The surface this binder covers is one face of a helix, together with a neighbouring loop, on a muconolactone isomerase domain-containing protein from Chloroflexota. The binder, a 93-residue miniprotein, lays its helices 1 and 3 across this largely nonpolar patch. Nothing here is measured at the bench: the structures and all changes in binding are computed.

Target sequence: MEFMINAKFRLQDQAEILARLPQEQARLKELRAQGIEKALYISADLSQVWIVMQADSRDHVQKSLESLPLYLYMEIEITPLSIM

Starting binder: NNKYSKYSQEEKTDAFEKLINVAALVSLEKDAKKLLKKVRKDLLEMFQKDPDRTLMLVVIRLLEFMINLSKDKEIIKEMKKFKKEVEEIVKEN

Co-folded model of the target and the binder:
């Protein structure tokens, strides 16, 4: 089952976000290697991202997102995708 | 007239990750001067040979964040110059 994640960041968190970007990228690479993260798109102004995740449940998506260093700075919407 | 050479996605990602490391150093108020100079040279060379508009806009925005956070006048000056150089390439392509 695939899910679309939209994550928005706040301008007030710039310093905390930039400090954690290397660790965020490392964790995203791990999720891609596990087959969980399938695609990632970032807006050109860096204010938001869209992630396609492959998981067996919304709970698994939620746990994967919680493992990201930037999770606490994200305003998240999760939408299940109809994929057969 | 050789108009374009292309870099692989892996090469583009690697170059951008080095800029992400500069951004982390800047936000932590750590010395970023040497790494910034290396990254600036490498990214400008890449963009001049293979302009990637989306990546260049992301780089410009990341530089804006770093400029806003930095307290080091010399780093700010170099980042502003780097930003203008990327903007010039965007306008030409």
């Amino acid at each position: 089952m695939e899910f679309m994640i939209n994550a928005k960041f706040r301008l007030q968190d710039q310093a905390e976000i930039l400090a954690r970007l290397p660790q965020e990228q490392a964790r995203l690479k791990e999720l891609r290697a596990q087959g969980i993260e399938k695609a990632l798109y970032i807006s050109a102004d860096l204010s938001q991202v869209w992630i396609v995740m492959q998981a067996d449940s919304r709970d698994h998506v939620q746990k994967s997102l919680e493992s990201l260093p930037l999770y606490l700075y994200m305003e998240i919407e999760i939408t299940p995708l109809s994929i057969m | 007239n050789n108009k374009y050479s292309k870099y692989s996605q892996e090469e583009k990602t690697d170059a951008f990750e080095k800029l992400i490391n500069v951004a982390a150093l800047v936000s932590l108020e750590k010395d970023a001067k040497k790494l910034l100079k290396k990254v600036r040279k490498d990214l400008l060379e890449m963009f001049q040979k293979d302009p990637d508009r989306t990546l260049m806009l992301v780089v410009i925005r990341l530089l804006e964040f770093m400029i806003n956070l930095s307290k080091d006048k010399e780093i700010i000056k170099e980042m502003k110059k780097f930003k203008k150089e990327v903007e010039e390439i965007v306008k030409e392509n």

At the start, binder helix 1 follows the target helix from A15 to K29, while helix 3 reaches from the target's loop residues D45 and L46 to its Q14, A15 and L18. Each step makes one or more mutations in the best binder so far, called the template.

## Step 1: N21F+L69Y

What happens when N21F+L69Y puts an aromatic ring on both helices? Predicted binding is weaker, and the starting design remains the template. Binder N21 only grazes target P22, whereas L69 rests against target A15 and L18. The variant cannot be placed reliably on the target, so its contacts are unknown, and neither mutation can be blamed alone.

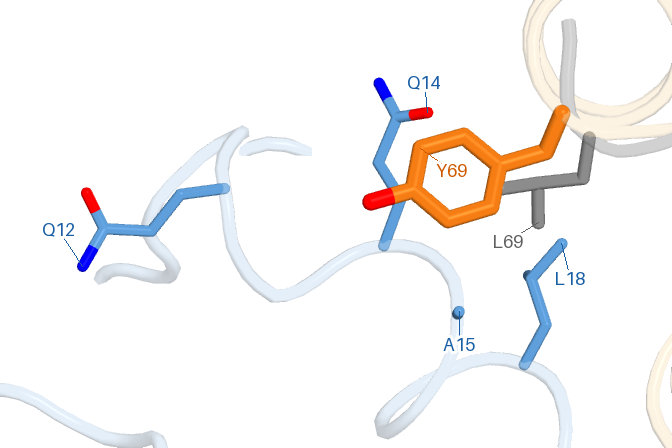
L69Y, laid onto the earlier design's pose near target Q12, Q14, A15 and L18, with the old side chain gray, the new one orange and target residues blue. The close-ups each come from a single predicted structure, whose polar contacts are dashed; some don't hold up in repeat predictions, and the text doesn't count them.

## Step 2: I20W

How does I20W fare in helix 1? It is expected to reduce affinity and is dropped. The isoleucine fits against target L21, P22 and Q25. The much larger indole ring may crowd that stretch of helix, although the variant has no dependable binding geometry in which to check this.

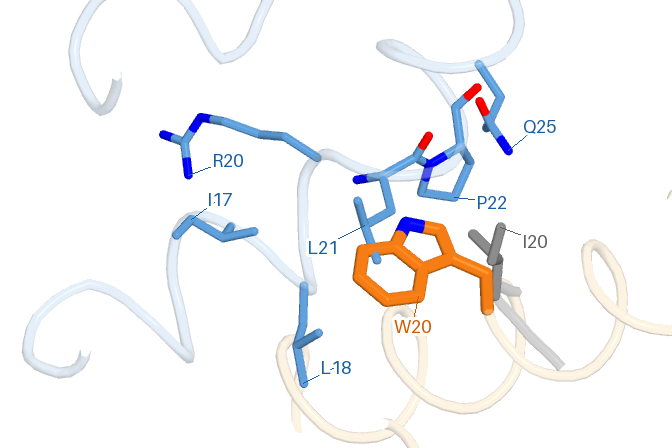
I20W, overlaid on the earlier design's pose, with target L18, L21, P22 and Q25.

## Step 3: R61I

What does R61I, which removes a charge from helix 3, do? The predicted effect is negative, so arginine stays. R61 lies along target D45 and L46 and hydrogen-bonds to the D45 backbone. Isoleucine has neither the reach nor a side-chain donor, a plausible reason for the loss, though the variant's position on the target is uncertain.

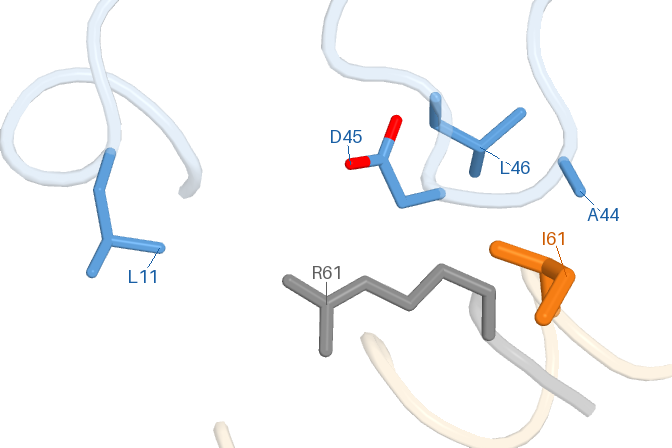
R61I beside target L11, A44, D45 and L46.

## Step 4: V58M

What follows when V58M lengthens a nonpolar side chain on helix 3? Predicted binding is far stronger, and this variant becomes the template. Valine reaches only target L46, but methionine meets A44 as well, and binder F16 on helix 1 now also settles against L46. The long, flexible side chain probably fills space beside the loop that valine leaves open, helping to bury the target's leucine.

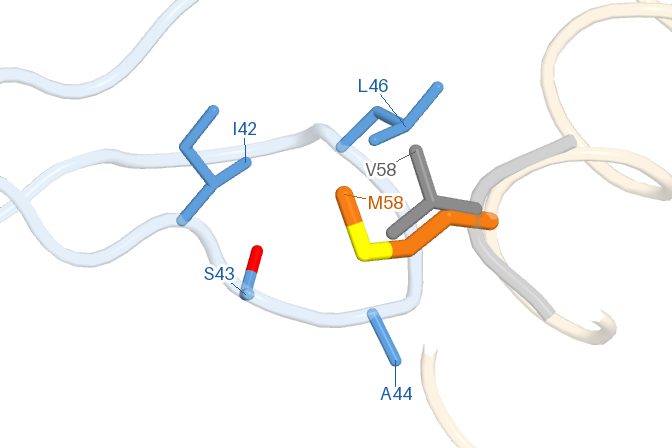
V58M with target I42, S43, A44 and L46.

## Step 5: L28V+L69Y

How does L28V+L69Y compare with this template? It is far inferior by the score, and both leucines are retained. Binder L28 touches target A19, and L69 now lies against target Q14, A15 and L18. No trustworthy bound arrangement emerges for the variant. L69Y also appears in step 1, which casts suspicion on the bulky tyrosine, but it is never tested alone.

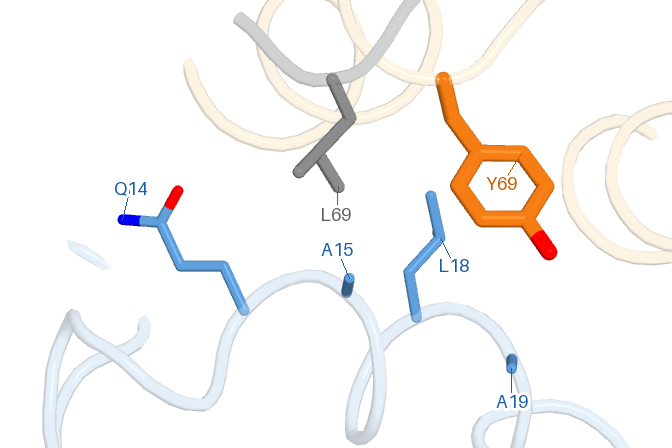
L69Y near target Q14, A15, L18 and A19.

## Step 6: L62I

Does L62I, a swap between isomers on helix 3, matter? It is predicted to impair binding greatly and is not kept. Leucine touches target L46, and isoleucine touches both L18 and L46. Elsewhere, however, binder F16 loses target L46 and binder L69 loses target L18. Branching next to the backbone may shift how the helix sits, so that a local gain costs packing nearby.

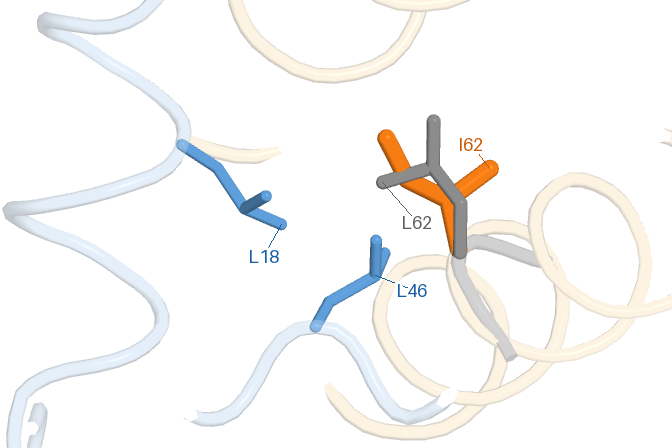
L62I with target L18 and L46.

## Step 7: S27A+F65I

What comes of S27A+F65I, which trims a side chain on each helix? The pair is expected to enhance affinity, and both mutations enter the template. A27 gives up serine's hydrogen bond to the backbone of target A15 but still meets target L18 and A19. Binder position 65 keeps target Q14 and trades L46 for L18.

Binder L62 also gains target L18, while L69 lets go of target Q14 and L18. A snugger nonpolar fit around L18 may outweigh the lost hydrogen bond, but this step cannot divide the credit between the mutations.

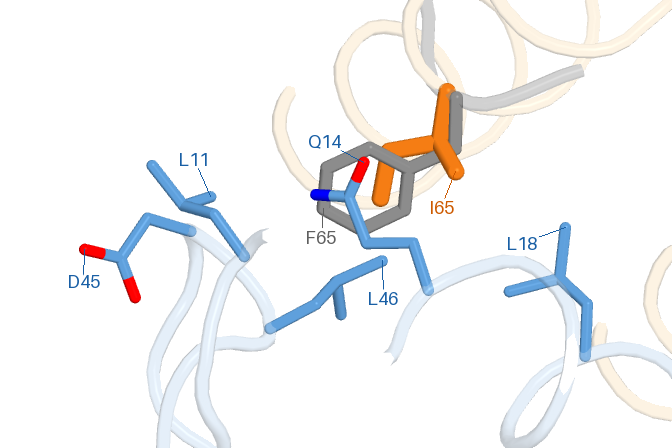
F65I among target L11, Q14, L18, D45 and L46.

## Step 8: L62T

What if L62T brings a small polar residue into helix 3? Predicted binding is much weaker, and the template stands. Leucine spans target L18 and L46, whereas threonine scarcely reaches L46. Binder F16 also loses target L46, and I20 loses target Q25. Threonine is probably too short and too polar for a place between two leucines.

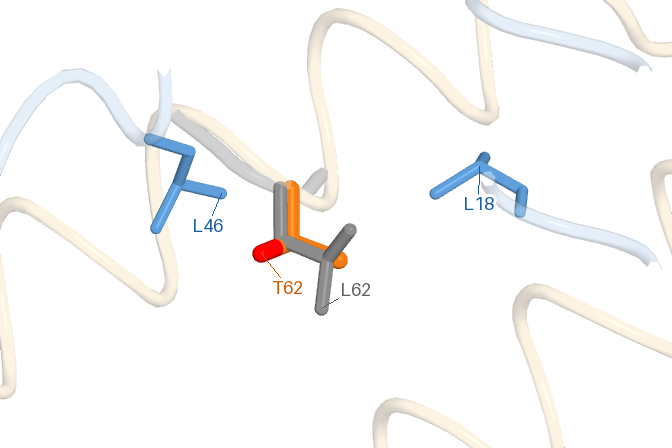
L62T beside target L18 and L46.

## Step 9: L62I

How does L62I do now that A27 and I65 are present? Its predicted effect is again negative, though less severe than in step 6, and leucine stays. This time isoleucine holds target L46 but misses L18, and binder F16 once more parts from L46. That F16 contact disappears with every replacement at position 62, suggesting that leucine's shape supports the packing around it.

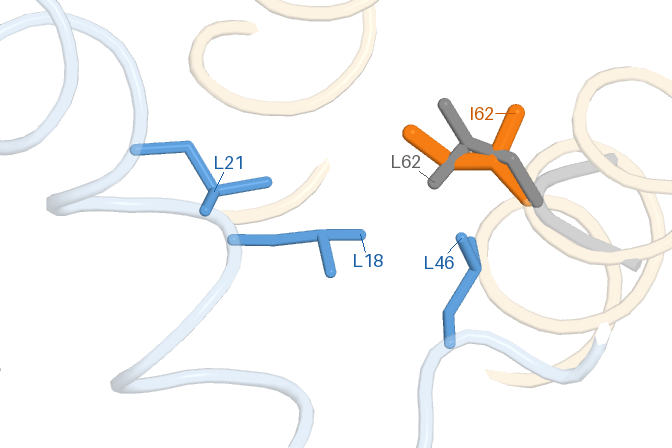
L62I near target L18, L21 and L46.

## Step 10: T54R

What does T54R, a long charged side chain earlier in helix 3, bring? The variant is inferior by the score and is set aside. Threonine just brushes target A44, and arginine makes only glancing contact with target I42. Meanwhile binder F16 comes away from target L46. Arginine seems to disturb the packing at the loop without finding a polar partner in return.

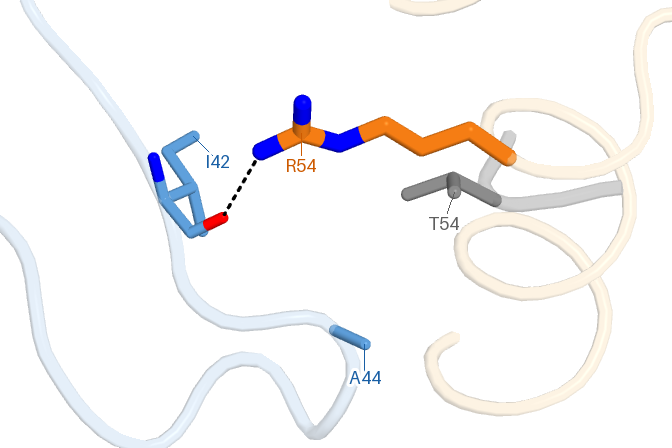
T54R with target I42 and A44.

## Step 11: L69F

What is the effect of L69F, further along helix 3? It is expected to reduce affinity sharply, so the template is unchanged. Leucine touches target A15. Phenylalanine adds target Q14, but binder L62 loses target L18. A ring here may be too bulky, which would fit both L69Y variants as well, although these contacts alone do not explain so large a drop.

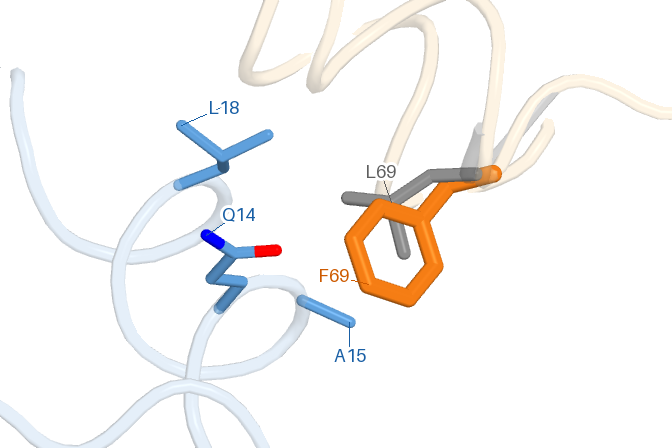
L69F beside target Q14, A15 and L18.

## Step 12: I20Q

How does I20Q, which makes a helix 1 position polar, turn out? It is predicted to improve binding and is carried forward. Isoleucine lies against target L21, P22 and Q25. Glutamine keeps L21, gives up P22 and hydrogen-bonds to Q25, which also gains a hydrogen bond with the backbone of binder E17. Glutamine plausibly suits this border of the nonpolar patch because its methylene groups can pack while its amide finds a partner, all without tryptophan's bulk.

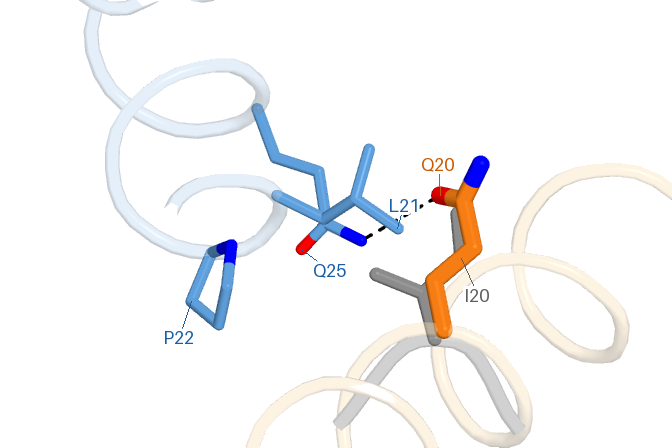
I20Q with target L21, P22 and Q25.

## Step 13: E17Q

Does neutralizing a helix 1 charge with E17Q make a difference? Predicted binding is about the same, and the template keeps glutamate. The salt bridge to target K29 disappears, while the packing on target Q25 and the backbone hydrogen bond to it persist. The charge pair apparently adds little, as is common where water competes for both partners.

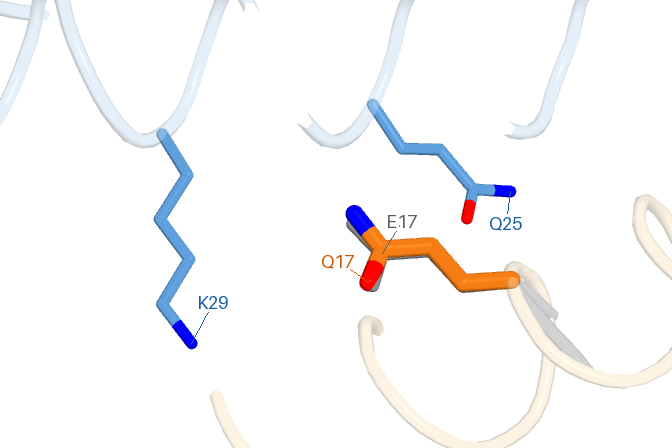
E17Q near target Q25 and K29.

## Step 14: I65F

What happens when I65F restores the starting residue on helix 3? The predicted effect is neutral, so isoleucine remains. Both side chains touch target Q14, with isoleucine also meeting target L18 and phenylalanine instead reaching L11 and L46. Either way of packing seems to serve. This hints that S27A mattered in step 7, although the template has changed since and S27A is never tested alone.

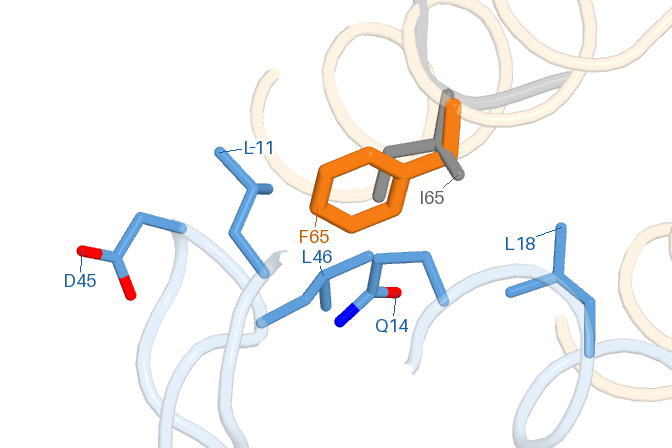
I65F among target L11, Q14, L18, D45 and L46.

## Step 15: Q9R+L69V

Where does Q9R+L69V rank? It is roughly level with the template by the score and is not adopted. Binder position 9, on helix 1, has no lasting contact with the target as either residue. V69 touches target Q14 as well as A15, binder R61 gains a hydrogen bond to the backbone of target D45, and L62 loses target L18.

That last loss also accompanies L69F, so it is unlikely to explain step 11 by itself. Position 69 appears to accept a smaller side chain more readily than a ring, unless Q9R is masking a cost.

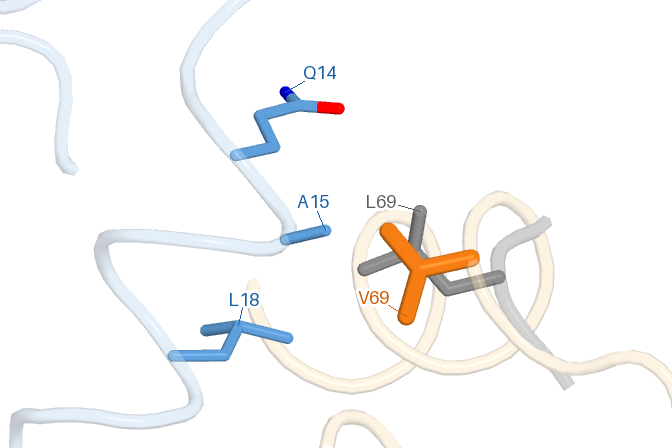
L69V with target Q14, A15 and L18.

## Step 16: M58W

What does further enlargement on helix 3, through M58W, do? It is predicted to impair binding, and methionine is kept. Both residues meet target I42, A44 and L46. The variant even adds contacts, with binder A27 on target A15, L69 on target Q14 and R61 hydrogen-bonded to the backbone of target D45. The contacts therefore do not explain the result. Perhaps the rigid ring fits the loop less comfortably than a flexible chain.

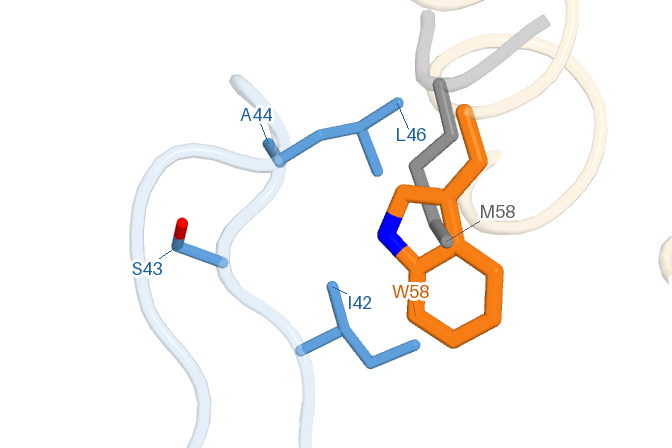
M58W beside target I42, S43, A44 and L46.

## The resulting design

The best design overall is the template from step 12, which carries I20Q+S27A+V58M+F65I. Its modelled interface is confident, and its predicted binding is far stronger than that of the start.

Final binder: NNKYSKYSQEEKTDAFEKLQNVAALVALEKDAKKLLKKVRKDLLEMFQKDPDRTLMLMVIRLLEIMINLSKDKEIIKEMKKFKKEVEEIVKEN

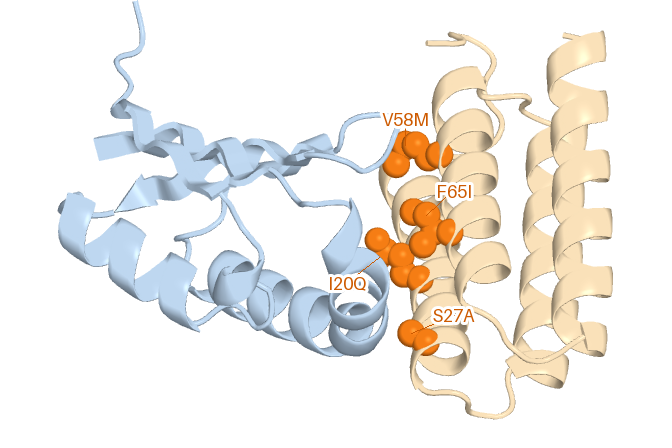
The whole final complex, with the target pale blue, the binder pale orange and the side chains that differ from the start as orange spheres.

## What this target wants

The predictions favor a well-fitted nonpolar cover over target L18 and L46. On binder helix 3, that means a long, flexible methionine at 58 against target I42, A44 and L46, and leucine at 62 spanning L18 and L46, with F16 joining from helix 1. Arginine is preferred to isoleucine at 61, beside target D45. Position 65 takes isoleucine or phenylalanine, and 69 does best with a modest aliphatic residue: leucine, or possibly valine.

On helix 1, the favored design presents alanines at 23, 24 and 27, along with L28, to the surface formed by target L18, A19 and P22. Glutamine at 20 supplies a hydrogen bond to target Q25, whereas the charge at 17 appears optional.

The predictions disfavor tryptophan at binder positions 20 and 58, aromatic rings at 69, isoleucine or threonine at 62, and arginine at 54. They also caution against judging a mutation by the contacts it adds, since a side chain that touches more of the target can still weaken predicted binding.